A minibinder against Natrialbaceae dodecin

The binder covers a strongly acidic surface of dodecin from Natrialbaceae, made of one helix and the strands and loops beside it. Glutamates and aspartates run across this patch, and the helix also exposes a leucine.

The target sequence, which may be one domain of the protein: MTAVKVIRVMGTSEESWEDAAREAFLEASQTVDDISGINVERWTADVEDDEIVQYKATTEIAFPVEY

The starting design, an 88-residue minibinder: SKEEKAVKRMKKIAQKLINKAKKSSSQATVRRYGRKVASLILDGIENAASKKQRKMFIKLYLDSQKEINAAIRKARKAEKAARKAANQ

In silico complex, binder last:
Amino acid sequence: MTAVKVIRVMGTSEESWEDAAREAFLEASQTVDDISGINVERWTADVEDDEIVQYKATTEIAFPVEY
Amino acid sequence: SKEEKAVKRMKKIAQKLINKAKKSSSQATVRRYGRKVASLILDGIENAASKKQRKMFIKLYLDSQKEINAAIRKARKAEKAARKAANQ
Repeated sequence: MTAVKVIRVMGTSEESWEDAAREAFLEASQTVDDISGINVERWTADVEDDEIVQYKATTEIAFPVEY
Repeated sequence: SKEEKAVKRMKKIAQKLINKAKKSSSQATVRRYGRKVASLILDGIENAASKKQRKMFIKLYLDSQKEINAAIRKARKAEKAARKAANQ
């Protein structure tokens, strides 16, 4: 039976939540080679002067582990 | 190596676009250059010849986004300052 490890990574973007999630995935990809899944747990945004100035996506990133 | 040269070449192109973004005091202009940079590097990631080259493109993307985000914040400050001066 193969265990799956899940890590939480928050990505950010000044353009969109979609881009924020992509950034989280790409950041994790720097150190994890076999990502098997991504789940966006939460979408938030920072607002200044009636404008969204940053999109944030909190993601759970899954990958298999050996033992 | 050939793969490293391709990444270096893309980095030069991206840096020229980032430099143009840094010169602008318009958020709209900075964001346009930022989207061009993102599209360029994402294409490199998608078409990378190896895992090593893909990780190099990914690092370039993440570093470039940090510079573009900083340029956006600077342009936002400049736009607010210009509006305040115009309202005096």

All structures and outcomes here come from computational prediction, and none is measured.

At the start, binder Ile45 on helix 2 and Ile58, Tyr61 and Leu62 on helix 3 gather around target Leu26. Salt bridges flank this cluster, joining binder Arg31 to target Glu15, binder Lys55 to target Asp33, binder Arg73 and Arg76 to target Glu14, and binder Lys80 to target Asp49. Every change is in the binder, and each mutant is built on the running best, initially the starting design.

Changing Gln65 to Arg, on helix 3, gives a mutant predicted to bind more tightly than the start. The glutamine only grazes target Glu23. The arginine lies against it, forms a salt bridge with target Asp19 and hydrogen-bonds to the backbone of target Thr12, while binder Tyr61 gains a hydrogen bond to the same aspartate. A long, positive side chain seems to suit this acidic spot, and the change is carried forward.

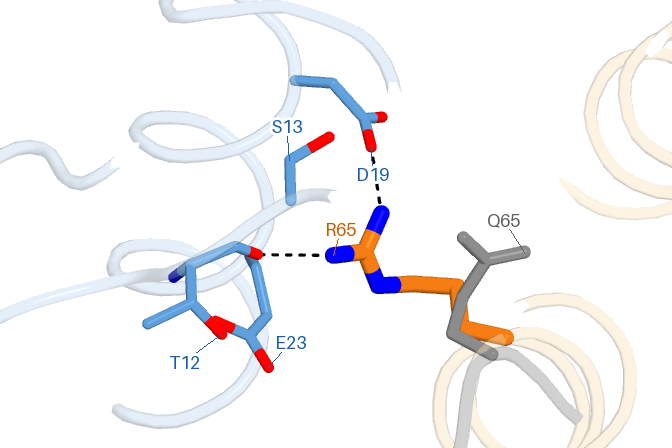
Gln65 to Arg, with the old side chain in gray, the new one in orange, and target Thr12, Ser13, Asp19 and Glu23 in blue. Dashes in these pictures mark polar contacts in a single prediction; the description keeps to bonds found in a majority of the models.

Against the running best, Arg54 to Glu with Ile58 to Met is predicted to make a far poorer binder. Beforehand, these helix 3 residues face the target helix, Arg54 brushing its Phe25 and Ile58 resting on its Leu26 and Gln30. The mutant cannot be placed reliably. Either the added negative charge or the altered packing could be responsible, and neither change is kept.

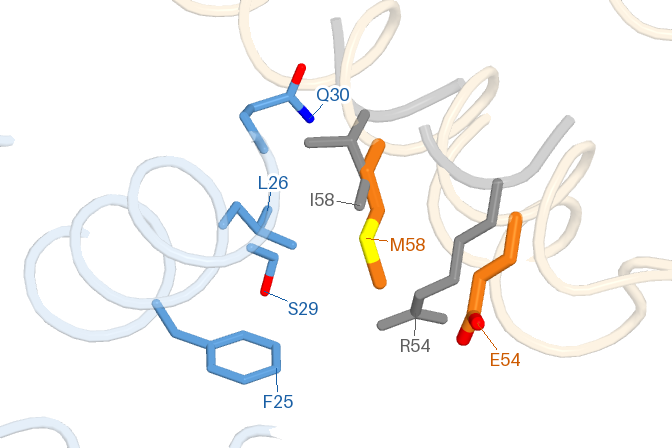
Arg54 to Glu and Ile58 to Met, with target Phe25, Leu26, Ser29 and Gln30.

Should the binder carry Arg54 to Leu, its predicted affinity falls. The arginine's light touch on target Phe25 gives way to no lasting contact. So small a loss hardly explains the result, though the positive charge may help at a distance from this acidic surface. Arg54 stays.

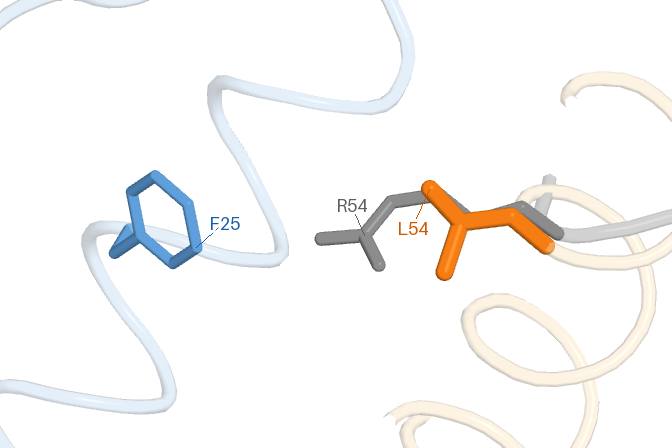
Arg54 to Leu, with target Phe25.

Assessed together, Leu42 to Gln and Lys59 to Gln are predicted to perform about like the running best. On helix 2, Gln42 only skims target Arg22, which the leucine lies against. On helix 3, Gln59 turns a faint contact with target Gln30 into a hydrogen bond. Binder Arg76 also loses a salt bridge to target Glu51. Gains and losses may cancel, and the pair is not adopted.

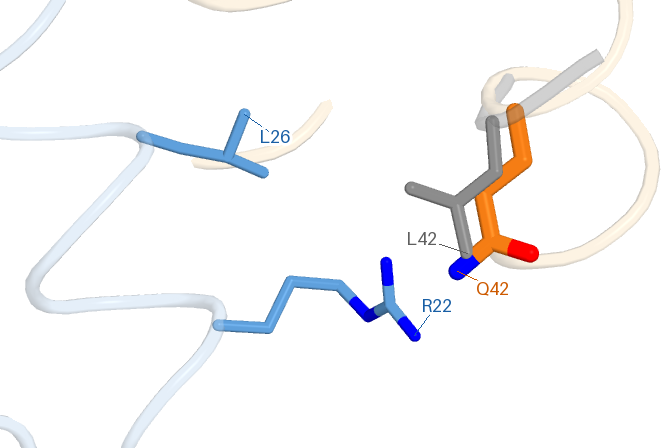
Leu42 to Gln, with target Arg22 and Leu26.

With Ile41 to Leu on helix 2 and Ala70 to Pro on helix 3, the binder is expected to hold the target more firmly. Neither position touches the target consistently, before or after, so the contacts do not explain the gain. Proline tends to bend a helix and might adjust how helix 3 lies, but neither change is tested alone. Both are carried forward.

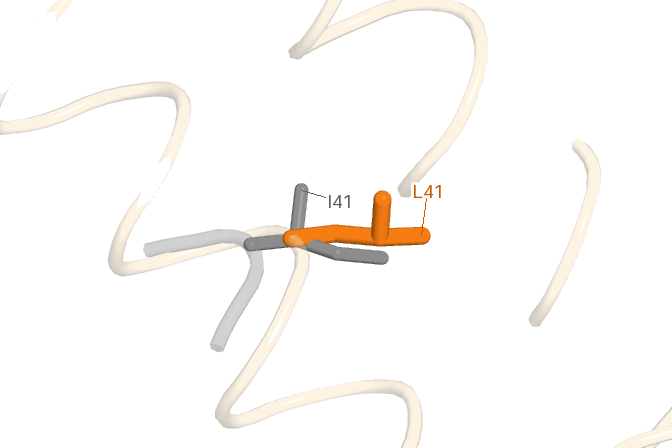
Ile41 to Leu, with no target residue near enough to draw.

Reverting Arg65 to Gln yields a mutant that underperforms the running best in the prediction. Here the arginine hydrogen-bonds to target Ser13 and pairs with target Asp19 and Glu23, whereas the glutamine finds no stable partner. Hydrogen bonds from binder Tyr61 to target Asp19 and from binder Arg76 to the backbone of target Glu48 also disappear. This supports the value of charge and reach here, and Arg65 stays.

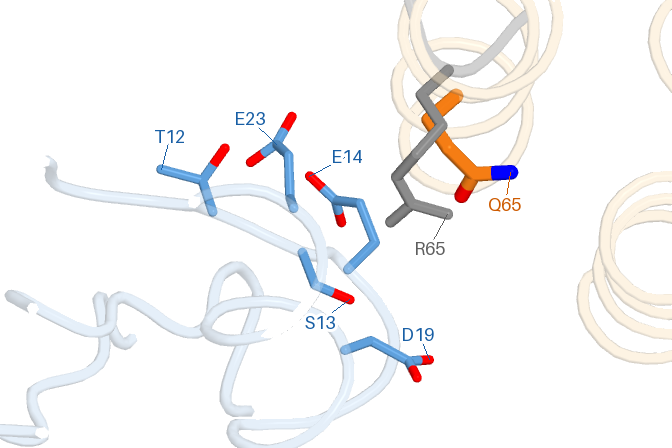
Arg65 to Gln, with target Thr12, Ser13, Glu14, Asp19 and Glu23.

Changing Arg76 to Leu gives a mutant predicted to bind more loosely. Far along helix 3, the arginine forms salt bridges with target Asp49 and Glu51, bonds to the backbone of target Glu48 and leans on target Val53. Leucine only brushes that valine and target Glu51. A hydrophobic side chain apparently cannot replace the charged group among these carboxylates, so Arg76 is retained.

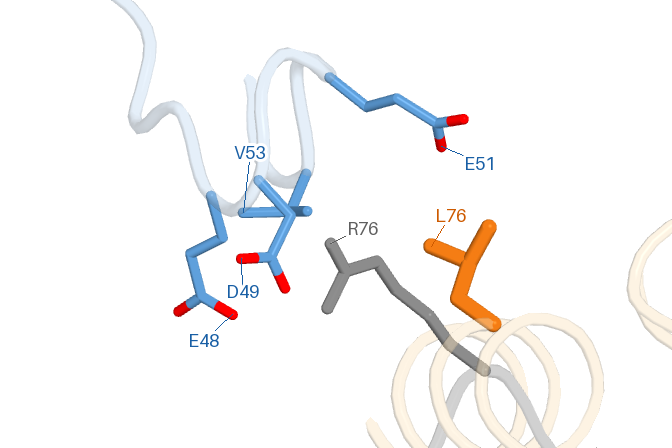
Arg76 to Leu, with target Glu48, Asp49, Glu51 and Val53.

Against the running best, Arg35 to Tyr is predicted to leave a poorer binder. The arginine reaches from helix 2 to form a salt bridge with target Glu15, and the neutral tyrosine makes no persistent contact. That charge pair appears useful even though binder Arg31 engages the same glutamate. The change is dropped.

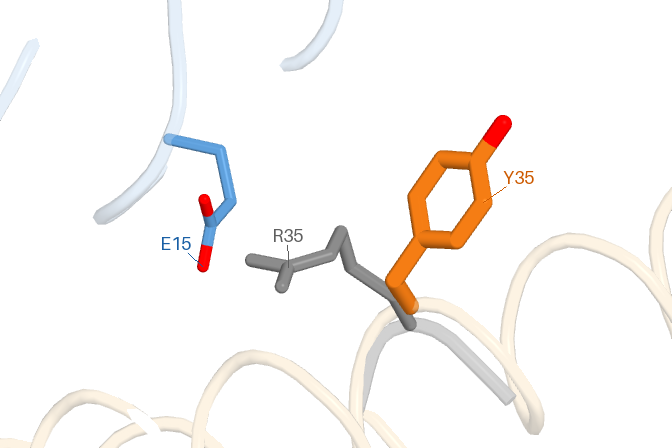
Arg35 to Tyr, with target Glu15.

Should the binder carry Arg31 to Leu and Leu62 to Tyr, its computed affinity falls steeply. In the running best, Arg31 bonds to the backbone of target Glu14 and pairs with target Glu15, while Leu62 sits against target Leu26 and Glu27. The mutant has no trustworthy placement on the target. Lost charge, added bulk or both may be the cause, and the pair is discarded.

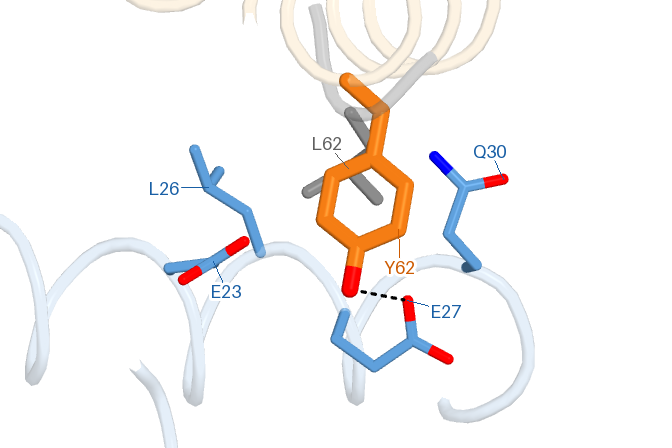
Leu62 to Tyr, with target Glu23, Leu26, Glu27 and Gln30.

Assessed alone, Arg83 to Ala is predicted to perform much like the running best. Near the end of helix 3, the arginine just reaches target Glu51, and the alanine has no regular contact. Binder Lys80 also loses its salt bridge to target Asp49, which suggests that this outer edge contributes little. The running best is unchanged.

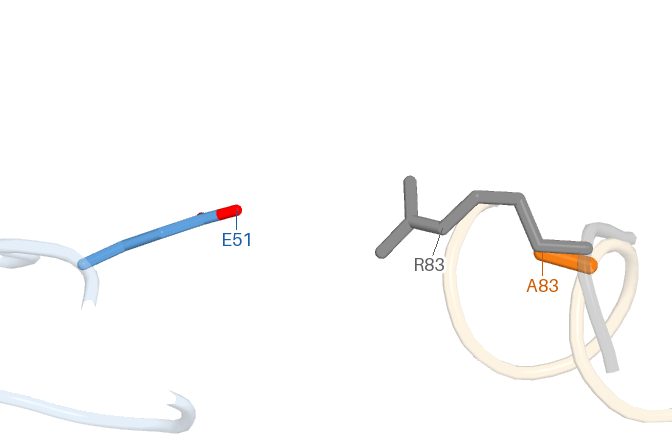
Arg83 to Ala, with target Glu51.

With Ile58 to Val and Leu62 to Phe, the binder is modelled as holding the target less firmly. Both positions keep their packing partners, and the ring adds target Glu23. Binder Ile45 gains packing on target Leu26, binder Arg54 bonds to target Ser29, and binder Tyr61 switches its hydrogen bond from target Asp19 to Glu23. However, binder Arg65 loses its salt bridge to target Asp19, and binder Lys55 its backbone hydrogen bond to target Gln30. The new shapes may seat the helix less well, and neither is kept.

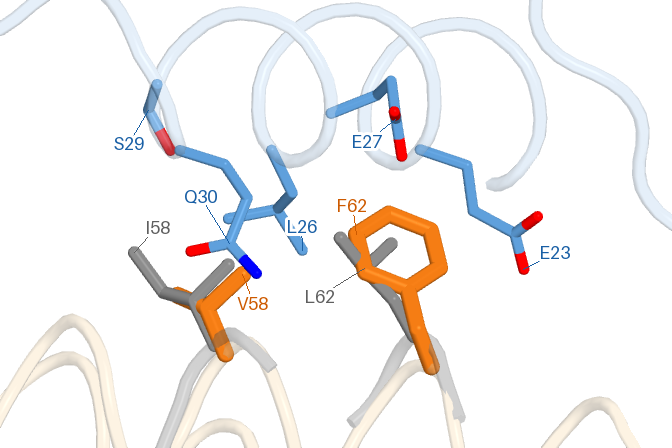
Ile58 to Val and Leu62 to Phe, with target Glu23, Leu26, Glu27, Ser29 and Gln30.

The single change Ile58 to Asp stands far below the running best in the prediction. The isoleucine nestles against target Leu26 and Gln30, while no dependable complex emerges for the aspartate. A carboxylate is probably costly to bury against a leucine, especially on a negative surface. Ile58 stays.

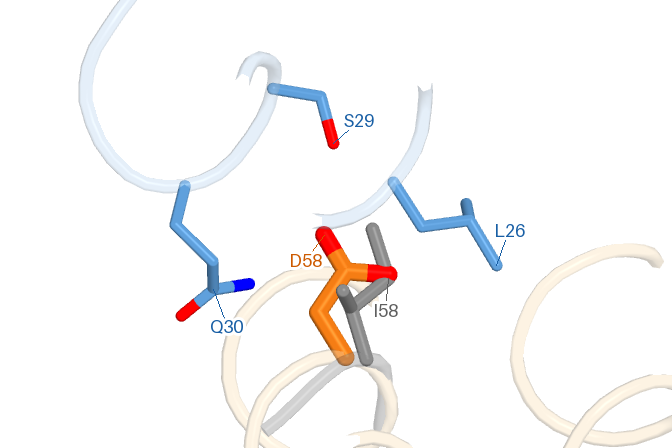
Ile58 to Asp, with the mutant laid onto the earlier design's pose beside target Leu26, Ser29 and Gln30.

Changing Tyr61 to His gives predicted binding about level with the running best. Histidine still covers target Leu26 and hydrogen-bonds to target Glu23 in place of Asp19. Binder Ile45 and Leu62 gain packing on target Leu26 and Gln30, respectively. A smaller polar ring seems able to do a similar job, but Tyr61 remains.

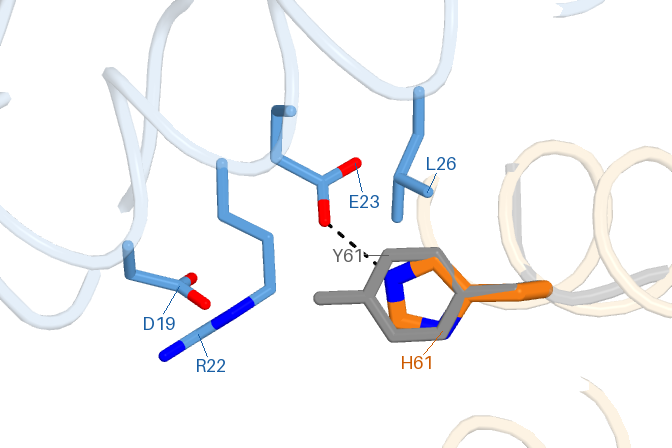
Tyr61 to His, with target Asp19, Arg22, Glu23 and Leu26.

Against the running best, Arg65 to Leu is predicted to make a far poorer binder. Leucine keeps none of the arginine's links to target Ser13, Asp19 and Glu23, and the binder shifts on the target. Binder Leu42 comes off target Arg22, and binder Tyr61 and Arg76 lose their hydrogen bonds to target Asp19 and Glu48, respectively. Leucine may fare worse than glutamine because it lacks polarity as well as charge. It is not kept.

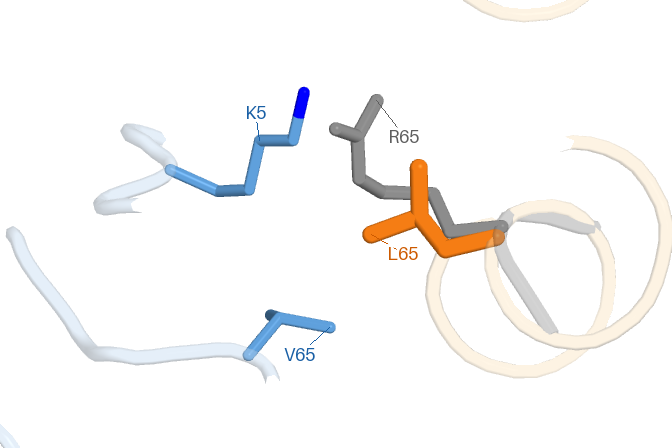
Arg65 to Leu, with the old binder laid onto the new pose and target Lys5 and Val65 drawn.

Should the binder carry Leu62 to Phe and Arg73 to Lys, its affinity is expected to fall. Phe62 still rests on target Leu26 and Glu27, but Lys73 reduces a salt bridge with target Glu14 to a glancing contact. The gains and losses elsewhere repeat those of the earlier Phe62 mutant, including the broken bridge from binder Arg65 to target Asp19. That casts suspicion on the ring, although no mutant isolates it. Both changes are dropped.

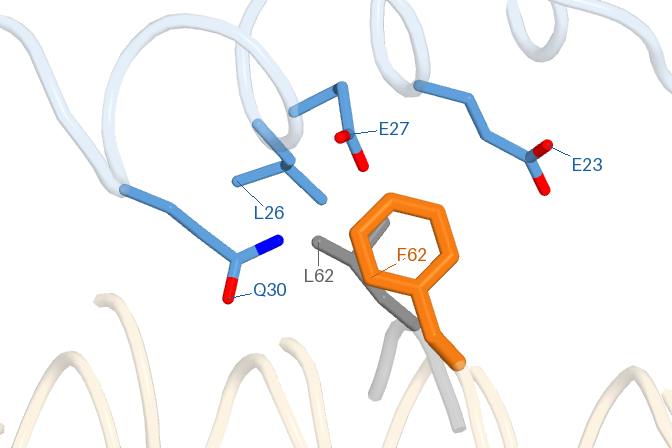
Leu62 to Phe, with target Glu23, Leu26, Glu27 and Gln30.

Assessed on its own, Asn69 to Lys is predicted to outperform the running best by a wide margin. One helical turn beyond binder Arg65, the asparagine simply lies against target Glu14. Lysine keeps that contact, hydrogen-bonds to the side chain and backbone of target Thr12, and forms a salt bridge with target Glu23. Its reach and charge apparently outweigh the losses: binder Arg31 and Leu62 stop packing against target Glu15 and Leu26, respectively, and binder Tyr61 releases target Asp19. The change is carried forward.

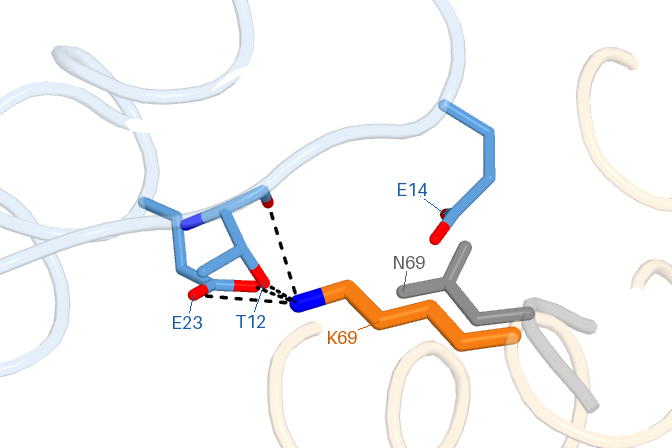
Asn69 to Lys, with target Thr12, Glu14 and Glu23.

With Ile58 to Leu and Tyr61 to Phe, the binder is predicted to hold the target less firmly. Both positions keep their partners, and Leu58 adds target Ser29. Binder Arg35 and Leu62 gain packing on target Glu15 and Gln30, respectively. Binder Arg65, however, trades target Thr12 and Asp19 for Glu14, and binder Lys55 loses its backbone bond to target Gln30. Even conservative changes may disturb nearby polar contacts, though their separate effects are unknown. The pair is set aside.

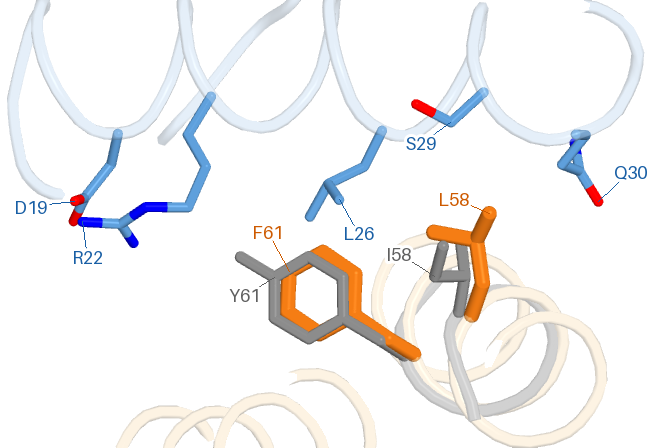
Ile58 to Leu and Tyr61 to Phe, with target Asp19, Arg22, Leu26, Ser29 and Gln30.

The change Arg65 to Trp is computed to underperform the running best. The arginine's backbone bond to target Thr12 and salt bridges with target Asp19 and Glu23 give way to a slight touch on target Glu15. Extra packing by binder Ile45 and Leu62 on target Leu26, and by binder Lys80 on target Asp49, does not compensate. Bulk seems no substitute for charge here, and Arg65 stays.

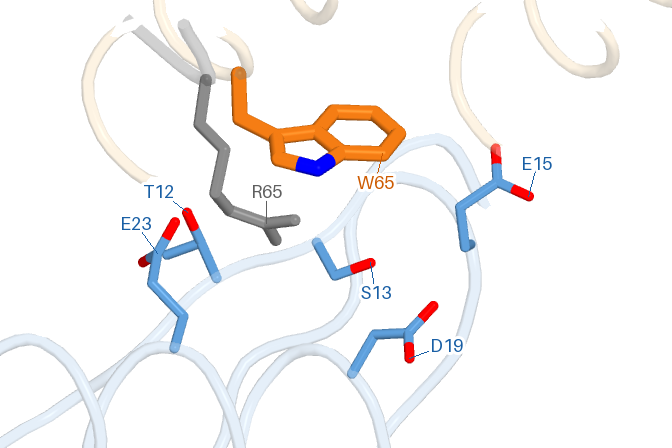
Arg65 to Trp, with target Thr12, Ser13, Glu15, Asp19 and Glu23.

The best design overall carries Ile41 to Leu, Gln65 to Arg, Asn69 to Lys and Ala70 to Pro. It is predicted to bind far better than the start, and its interface is modelled with confidence.

The final sequence: SKEEKAVKRMKKIAQKLINKAKKSSSQATVRRYGRKVASLLLDGIENAASKKQRKMFIKLYLDSRKEIKPAIRKARKAEKAARKAANQ

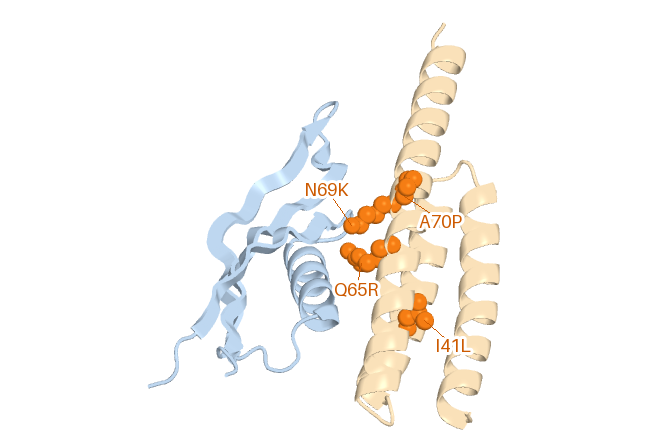
The whole final complex, with the target in pale blue, the binder in pale orange and the side chains that differ from the start as orange spheres.

The predictions favor long, positive side chains placed where they reach the target's carboxylates. Binder Arg65 and Lys69 are the clearest cases, together engaging target Thr12, Asp19 and Glu23. Arginine is also preferred to the alternatives tried at binder position 76, facing target Glu48, Asp49 and Glu51, at position 35, near target Glu15, and, for less clear reasons, at position 54. Binder Arg31 and Arg73 are sensible to retain, as are Leu41 and Pro70, though the evidence for each comes from paired changes. Binder Arg83 appears dispensable.

Along the target helix around Leu26, the predictions favor medium-sized aliphatic residues, Ile at binder position 58 and Leu at 62, beside a ring at 61 that can be Tyr or His. They argue against neutral replacements at binder position 65, a leucine at 76 and an aspartate at 58. More tentatively, they argue against aromatic bulk at binder position 62, and against any repacking that pulls binder Arg65 away from target Asp19.